User: The target is a bacterial STAS/SEC14 domain-containing protein, and the binder is a 69-residue minibinder.

Target sequence: MPYKLSIEENGHGIVITLSGLVKGEEIFRLNEQFMSDESYPQWRYQIWDFSNIADIDVTFDQLRSYAIQDSIASRINPNQRIAIIPRKKSQGGLDSIFHVYEEVWGGYESKSFRDVDAARQWAQSGQKKHSQET

Starting binder sequence: QKKSSSEAKYERALKNAKKQFSKIKDRFIKRIEKARKAGDKKKVRKLIREASKELEDVFDDFEKALKKQ

In silico complex, binder last:
């Protein structure tokens, strides 16, 4: 599973850009690597960009397993948002199922977006005090 | 006002499962934090994996509780 990590916002924002065939076990292992990273408690959001993947092979049980990983992660770092940019059309059901598991069991807010800019704007609004221009 | 028997059963099972989740996580987080302070990444990942397994077992028990006859 090819992927690229982009670190932004002085290490608080992590953008994961995936390509090729994405298998559920590879996502699970990537989460383990993240949670063991010494900087993990400083992360404030993750944006998972699946928009350009060739295909995805993830089961419902694996989506639950990611939420369970996040349940533990939220005790290490309680201050994260998880954004997903799904592959158009073919991922509409998978991300929705993950969001349900995450809401009930995981502990992080999570949402899907059409593009990285919208995801970043939402993810950052949870870190910053809301702008007060009045 | 009135809840169905099925809704009350679901809410009780969910509350119990979340209580067990919290107990397991509280026990593991102390060990995880100790391993992180020691810089032991392999132990951190092992402890996270062990905690995940126990939490999966709680989820399985939750599902069984909803299937009661």
């Amino acid at each position: 599973m090819p992927y690229k990590l982009s670190i932004e916002e002085n290490g608080h924002g992590i953008v994961i850009t995936l390509s090729g065939l994405v298998k559920g076990e590879e996502i699970f292992r990537l989460n383990e690597q993240f949670m063991s990273d010494e900087s993990y408690p400083q992360w404030r959001y993750q944006i998972w960009d699946f928009s350009n993947i060739a295909d995805i092979d993830v089961t419902f049980d694996q989506l639950r397993s990611y939420a369970i990983q996040d349940s533990i992660a939220s005790r290490i770092n309680p201050n994260q948002r998880i954004a997903i940019i799904p592959r158009k059309k073919s991922q509409g059901g998978l991300d929705s199922i993950f969001h349900v598991y995450e809401e009930v069991w995981g502990g992080y807010e999570s949402k899907s977006f059409r593009d990285v800019d919208a995801a970043r704007q939402w993810a950052q609004s949870g870190q910053k005090k809301h702008s007060q221009e009045t | 006002q009135k809840k169905s028997s099925s809704e009350a059963k679901y809410e009780r099972a969910l509350k119990n499962a979340k209580k067990q989740f919290s107990k397991i996580k509280d026990r593991f987080i102390k060990r995880i934090e100790k391993a992180r302070k020691a810089g032991d990444k392999k132990k951190v990942r092992k402890l996270i994996r062990e905690a995940s397994k126990e939490l999966e077992d709680v989820f399985d028990d939750f599902e069984k509780a909803l299937k009661k006859q």

Every structure and every outcome here is computed, drawn from a model's own score of the interface; nothing has been measured.

The first step is I48→H, in the binder's helix 2. What happens when a greasy side chain there becomes a polar ring?

Expert: With I48→H, predicted affinity is essentially unchanged, so the starting design remains the running best. I48 rests against the target's M35 and I72, and H48 touches the same two residues. Elsewhere, the binder's R36 loses a hydrogen bond to the backbone of target E38 and its contact with target I76. Histidine is still large enough to cover M35 and I72, which may be why the swap is tolerated.

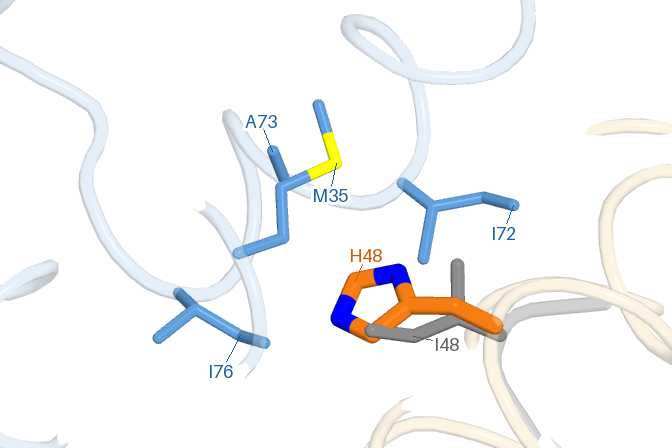
Close-up of I48→H, with the old side chain in gray, the new one in orange and target residues M35, I72, A73 and I76 in blue. Dashes in these pictures mark polar contacts in a single prediction; the discussion ignores those that don't recur across predictions.

User: Next is D60→P, also in helix 2, tried on the starting design. Does proline fit there?

Expert: D60→P is predicted to bind far worse, and the starting design stays in place. D60 itself has only a slight contact with target R64, and P60 has no lasting one. The larger losses are in helix 1: L14 and A17 no longer touch target W105, and K18 loses its hydrogen bond to the backbone of target V104. Proline disrupts helices, so the likely harm is to the binder's shape rather than to one contact.

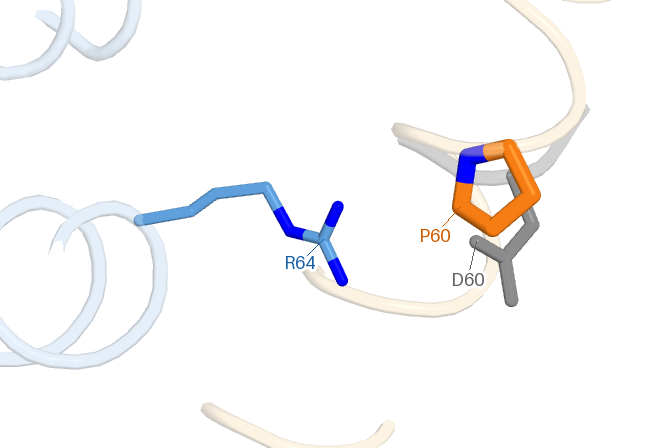
Close-up of D60→P beside target R64.

User: The third step is R36→G, in helix 1. What does the binder do without that long, charged side chain?

Expert: The modelled interface deteriorates sharply with R36→G, so the substitution is dropped. In the starting design, R36 hydrogen-bonds to the backbone of target M35, D37 and E38 and lies against P41 and I76. With G36 the model settles on no reliable placement of the binder, so there are no new contacts to interpret. Glycine has no side chain to reach the target and also loosens helices; either could contribute.

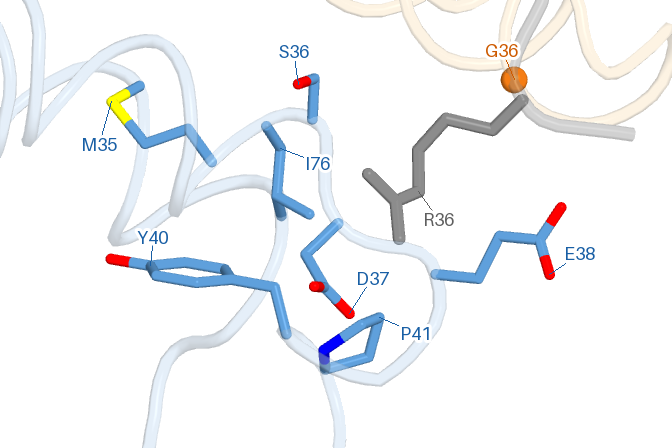
Close-up of R36→G, with target residues M35, S36, D37, E38, Y40, P41 and I76.

User: Now three substitutions together: K18→P + F59→L + D60→R. The first is in helix 1, the other two in helix 2. How does the set compare with the starting design?

Expert: K18→P + F59→L + D60→R underperforms by a wide margin in silico, and none of it is kept. K18 hydrogen-bonds to the backbone of target V104 and lies against V104 and W105; P18 holds none of this. F59 touches target R64, Y101 and W105, while L59 touches R64, I68 and W105. R60 makes no lasting contact. L14 and A17 also lose W105, and S22 loses its hydrogen bond to target R75. A helix-breaking proline at 18 is a plausible contributor, but the three changes can't be separated.

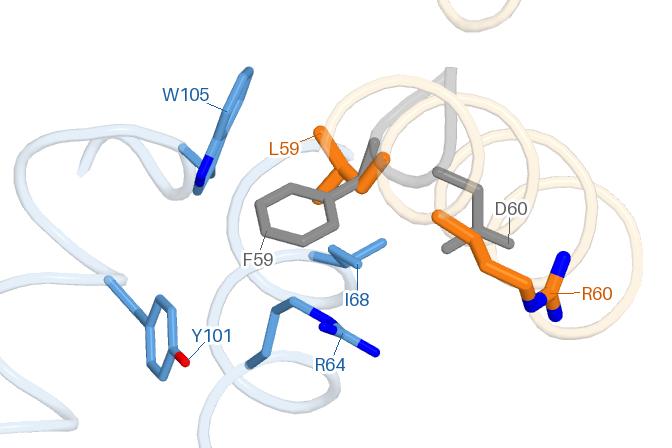
Close-up of F59→L and D60→R, with target residues R64, I68, Y101 and W105.

User: Position 59 comes up again, this time alone: F59→V. What does a much smaller, branched side chain do?

Expert: F59→V is predicted to bind better than the starting design, and it becomes the running best. F59 lies against target R64, Y101 and W105. V59 keeps R64 and W105 but trades Y101 for I68. The binder's R36 also loses its hydrogen bond to the backbone of target E38. The compact valine may simply suit this patch better than the bulky ring, though the contact list alone doesn't prove it. From here on, V59 is part of the design being changed.

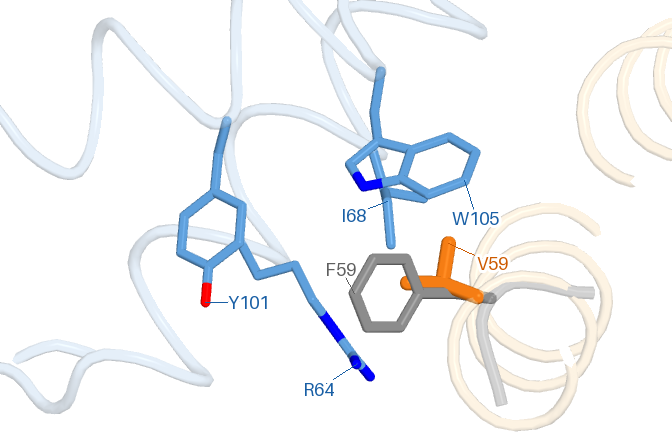
Close-up of F59→V, with target residues R64, I68, Y101 and W105.

User: With V59 in place, the next substitution is F21→H, in helix 1. One ring replaces another, but a more polar one. Does that matter?

Expert: F21→H leaves predicted affinity about where it was, and F21 stays in the running best. F21 touches target S71 and W105; H21 keeps only W105. Both side chains are aromatic, so the surviving ring contact with the target's tryptophan may be what makes the exchange tolerable.

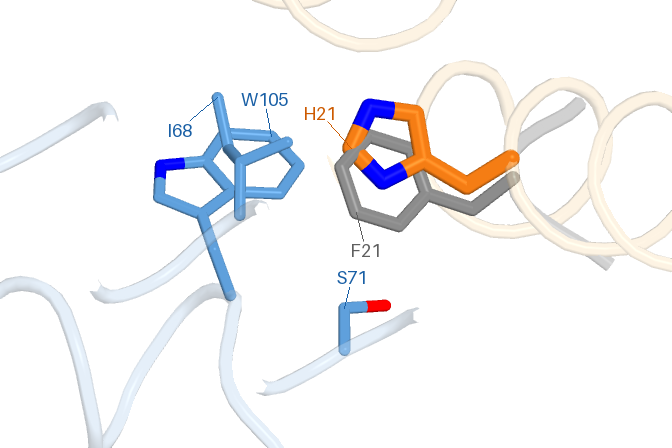
Close-up of F21→H, with target residues I68, S71 and W105.

User: Back to position 36 with R36→F, on the running best. Can an aromatic side chain stand in for the arginine?

Expert: R36→F gives no real change in predicted affinity, so the arginine stays. In the running best, R36 hydrogen-bonds to the backbone of target M35 and D37 and touches P41 and I76. F36 gives up those hydrogen bonds and I76, but lies against target S36, D37, E38 and P41. Small contacts also vanish elsewhere: K25 with S71, I48 with M35 and E56 with S65. Unlike glycine, phenylalanine still covers this part of the target, which may make up for the lost polar contacts.

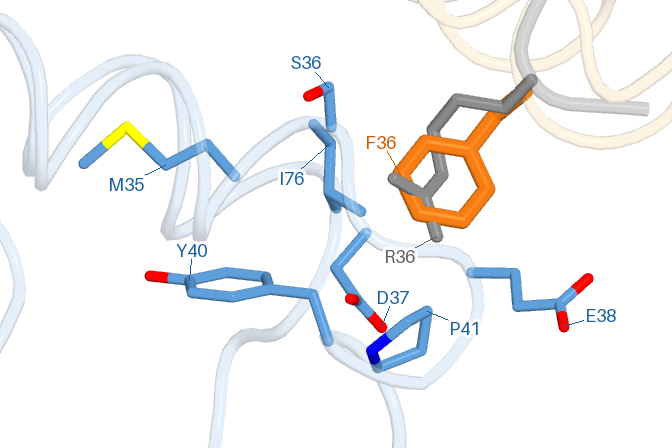
Close-up of R36→F, with target residues M35, S36, D37, E38, Y40, P41 and I76.

User: The next step combines F21→V + R36→W in helix 1 with R49→H in helix 2. Where does that leave the binder?

Expert: F21→V + R36→W + R49→H is predicted to bind more weakly than the running best, and all three are set aside. V21 only grazes target S71 and W105, which F21 touches firmly. W36 reaches broadly, over target M35, S36, D37, E38, P41 and I76, but without arginine's hydrogen bonds. H49 replaces a salt bridge to target E32 with a hydrogen bond and contact. The binder's E63 also gains contact with target R64. The thinner cover from V21 is one candidate cause, but nothing here isolates it.

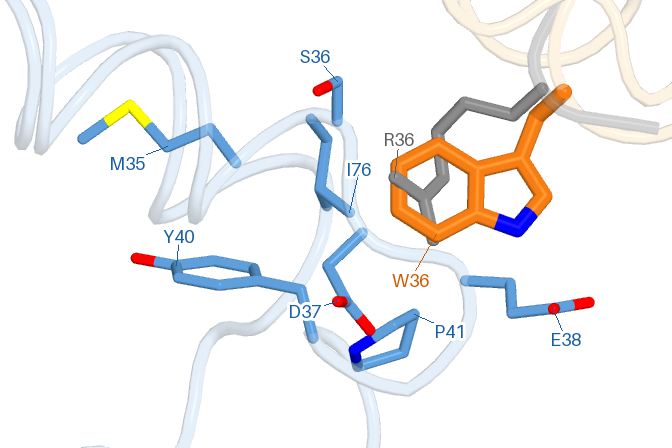
Close-up of R36→W, with target residues M35, S36, D37, E38, Y40, P41 and I76.

User: Then K41→Q + A51→I + V59→S, all in helix 2. What does the model make of this trio?

Expert: K41→Q + A51→I + V59→S underperforms the running best in silico and is not carried forward. Q41 swaps K41's contact with target S36 for a hydrogen bond to that residue's backbone. I51 still touches target I72, as A51 does. S59 gains a hydrogen bond to target R64 and keeps contact with R64 and W105, but loses I68. Nearby, E56 loses its salt bridge with R64, F21 exchanges S71 for I68, and I48 loses I72. Small, polar serine gives I68 less greasy surface than valine, which may contribute, though the cause is shared among three changes.

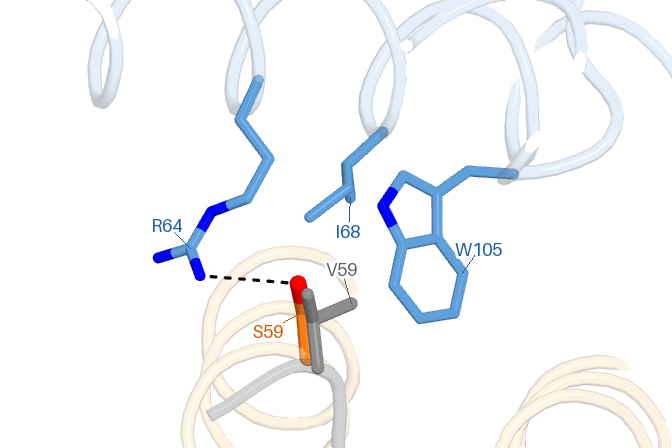
Close-up of V59→S, with target residues R64, I68 and W105.

User: A gentler substitution follows: R49→K, in helix 2. Does it matter which positive residue sits there?

Expert: By the model's reckoning it hardly does: R49→K is level with the running best, and R49 remains. Arginine and lysine each form a salt bridge with target E32. The simplest reading is that a positive charge opposite this acidic residue is enough.

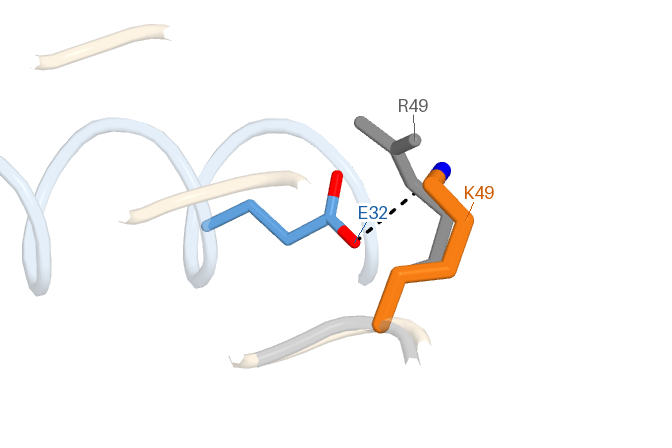
Close-up of R49→K, with target residue E32.

User: What about reversing the charge with K41→D, near the start of helix 2?

Expert: K41→D leaves the modelled interface neither improved nor harmed, and the running best is unchanged. K41 and D41 both lie against target S36. Serine is uncharged, so this contact may place little demand on the sign of the charge.

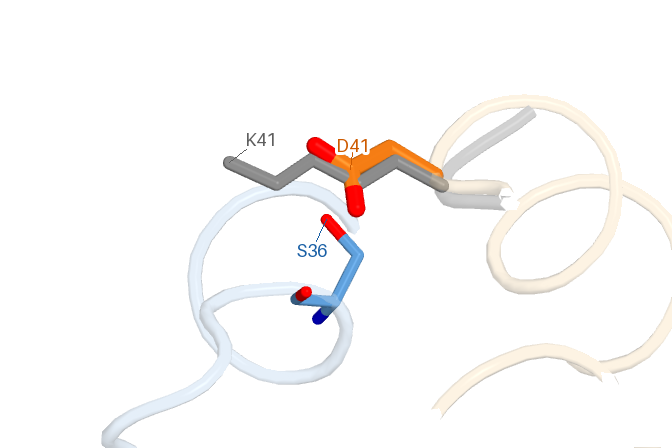
Close-up of K41→D, with target residue S36.

User: Three substitutions in helix 1 come next: K25→M + I32→V + R36→L. Together they remove two positive charges. How does the binder fare?

Expert: K25→M + I32→V + R36→L matches the running best in predicted affinity, so it isn't adopted. K25 hydrogen-bonds to target S71 and touches it and R75, despite having the same charge as R75. M25 drops the hydrogen bond and touches S71, I72 and R75. V32 keeps I32's contact with target I76. L36 loses the backbone hydrogen bonds and I76, touching S36 and P41 instead. K41 gains a hydrogen bond to the backbone of S36, while A51 loses I72. Greasy contact may offset the lost polar bonds, but the result belongs to the set.

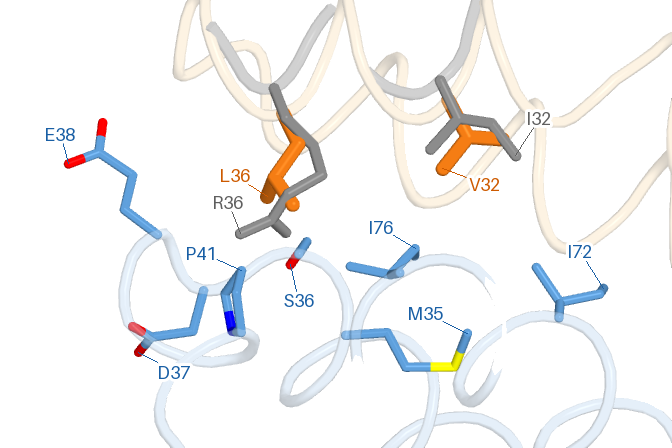
Close-up of R36→L and I32→V, with target residues M35, S36, D37, E38, P41, I72 and I76.

User: Now Y10→E, early in helix 1. An aromatic residue becomes an acid; is it missed?

Expert: Not noticeably: Y10→E holds level with the running best in silico, and Y10 is retained. Y10 has only a faint contact with target V104, and E10 has none that lasts. With so little at stake, position 10 probably lies at the margin of the interface.

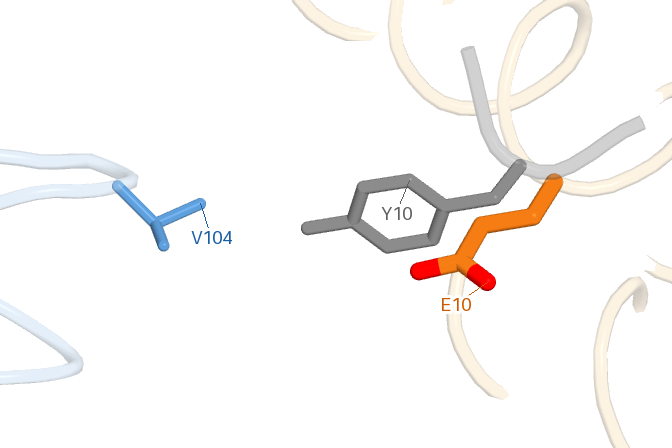
Close-up of Y10→E, with target residue V104.

User: The next step is L14→Q + I29→Y in helix 1, plus E63→K in helix 2. What changes?

Expert: Predicted affinity is lower with L14→Q + I29→Y + E63→K, and the running best stands. L14 lies against target W105, but Q14 makes no steady contact. I29 and Y29 both touch target R75. E63 forms a salt bridge with target R64, whereas K63 puts a second positive charge beside it. Losing greasy cover at W105 and replacing attraction with repulsion at R64 could both hurt; the step can't apportion the blame.

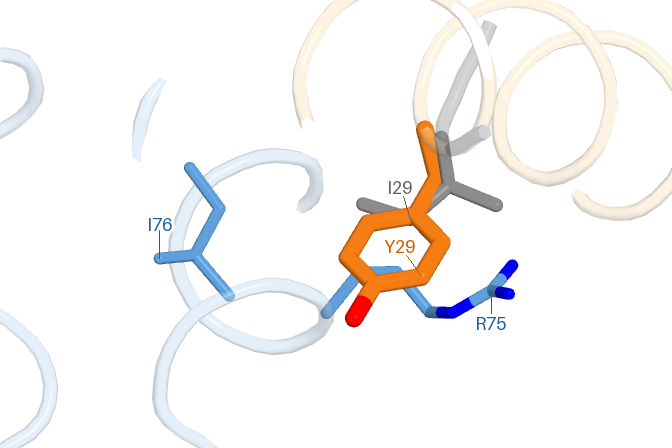
Close-up of I29→Y, with target residues R75 and I76.

User: Next, S22→D + K25→D in helix 1 and V59→W in helix 2. Two acids now face the target's R75, and a large ring sits at 59. Does this help?

Expert: S22→D + K25→D + V59→W is predicted to bind worse than the running best, so V59 and its neighbors stay. S22 hydrogen-bonds to target R75, but D22 only skims it. D25 keeps K25's hydrogen bond to S71 and its contact with R75. W59 covers target R64, I68, Y101 and W105, more than V59 does. K18 gains V104, I29 gains I76, and E56 gains a hydrogen bond from its own backbone to R64 while losing contact with S65. The added contacts don't explain the decline, and the three changes remain entangled.

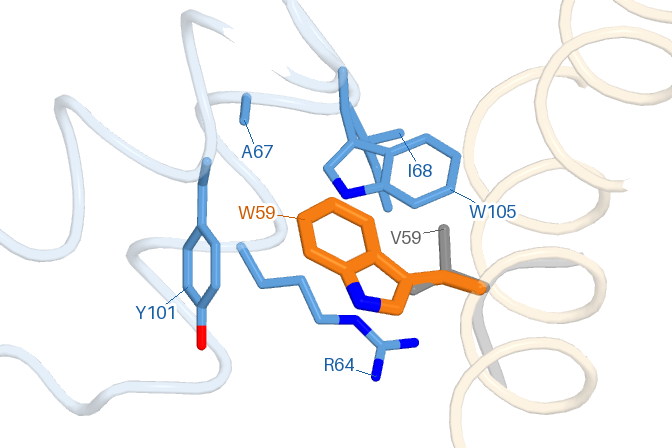
Close-up of V59→W, with target residues R64, A67, I68, Y101 and W105.

User: K25→D returns in different company: K25→D + E33→Q in helix 1 and F62→M in helix 2. What is the outcome now?

Expert: K25→D + E33→Q + F62→M is predicted to bind about as well as the running best, which stays as it is. D25 again hydrogen-bonds to target S71, and it touches I72 and R75. Q33 keeps E33's faint contacts with R75 and I76, and M62 still rests against W105, as F62 does. Around I72, I32 gains contact while I48, A51 and L55 lose it; I29 gains I76. An acid near the positive R75 is plausible chemistry, but no gain appears for the set.

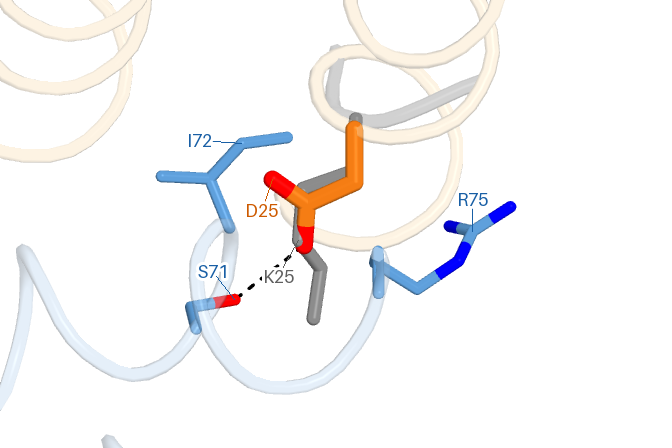
Close-up of K25→D, with target residues S71, I72 and R75.

User: The following step is A13→L in helix 1 with S52→V + L55→M in helix 2. What do these greasier and reshaped side chains do?

Expert: The modelled interface improves with A13→L + S52→V + L55→M, and all three join V59 in the new running best. Position 13 makes no steady target contact before or after. S52 only skims target I68, Q69 and I72, while V52 sits firmly against F28, I68 and Q69. M55 keeps L55's contacts with I68 and I72. K25 trades S71 for I72 as a packing partner, I32 gains I72, and I48 and A51 lose it. Valine's greasier surface beside F28 and I68 is a reasonable partial explanation, but the gain belongs to the trio.

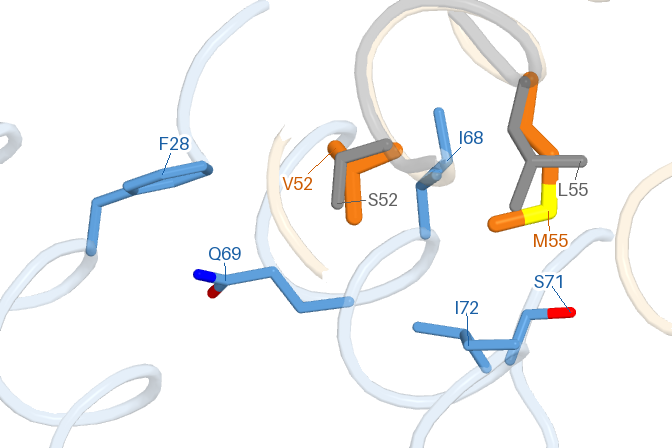
Close-up of S52→V and L55→M, with target residues F28, I68, Q69, S71 and I72.

User: On that new running best, the substitution is F21→Y. What does adding a hydroxyl to the ring do?

Expert: F21→Y brings no meaningful change in predicted affinity, so F21 stays. F21 touches target S71 and W105. Y21 keeps both, adds I68, and forms a hydrogen bond to the backbone of W105. Meanwhile K25 swaps I72 for S71, and I32 loses I72 and I76. Those losses may offset the new bond, though the contacts can't settle it.

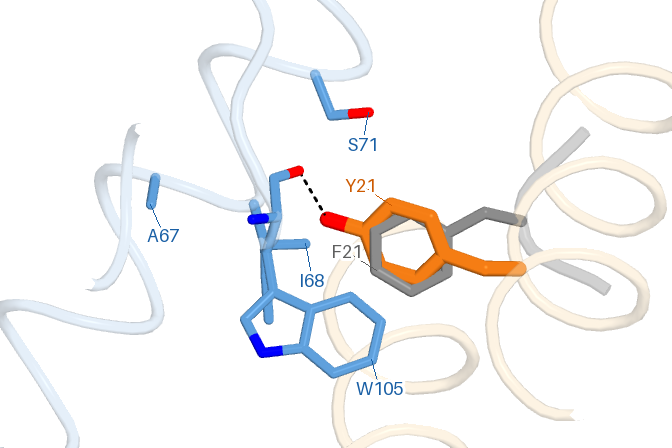
Close-up of F21→Y, with target residues A67, I68, S71 and W105.

User: Which design is best overall, and what does it carry?

Expert: The best is the starting design with F59→V + A13→L + S52→V + L55→M, and it is predicted to bind better than the start.

Final binder sequence: QKKSSSEAKYERLLKNAKKQFSKIKDRFIKRIEKARKAGDKKKVRKLIREAVKEMEDVVDDFEKALKKQ

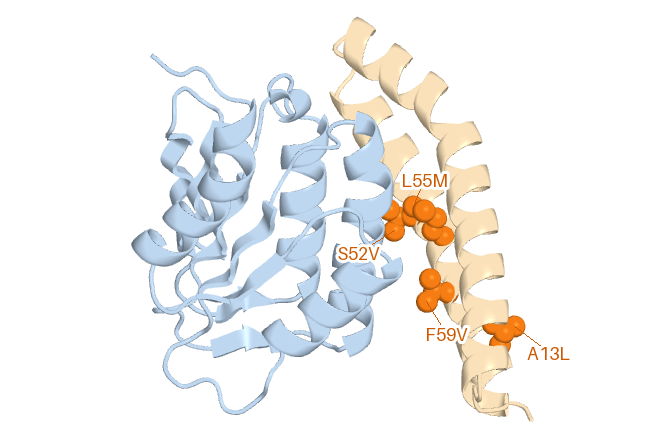
The whole final complex, with the target in pale blue, the binder in pale orange, and the side chains that differ from the start as orange spheres.

User: So what does this target want from a binder?

Expert: The predictions favor two intact helices that bring greasy side chains to the target's W105, I68 and I72, with polar and charged partners around them. Against W105, the binder uses L14, A17, F21, V59 and F62. Position 21 accepts phenylalanine, histidine or tyrosine; valine there appears only in a weaker set. At 59, valine beats phenylalanine in a direct comparison, while leucine, serine and tryptophan appear only in losing sets, so their own effects are unknown. V52 and M55 cover F28, I68 and I72 in the final design, but their separate contributions, and that of L13, are unresolved.

At the other end, position 36 needs a side chain with reach. Arginine bonds to the backbone of M35 and D37, phenylalanine does as well by contact, and leucine is tolerated within a set; glycine is strongly disfavored. For charge, the model supports arginine or lysine at 49 facing the target's E32, and acids at 60 and 63 near R64. D26 pairs with R75, although no step tests it. Positions 10 and 41 are permissive in the single changes tried, and 48 accepts histidine.

What to avoid most clearly is proline at 60. Proline at 18 is also suspect, though it was tried only in company. Polar glutamine at 14 and a positive charge at 63 share one losing step, so caution is sensible there without certainty. More contacts don't guarantee a better prediction: tryptophan at 36 and at 59 both touch more of the target, yet each belongs to a set that falls short.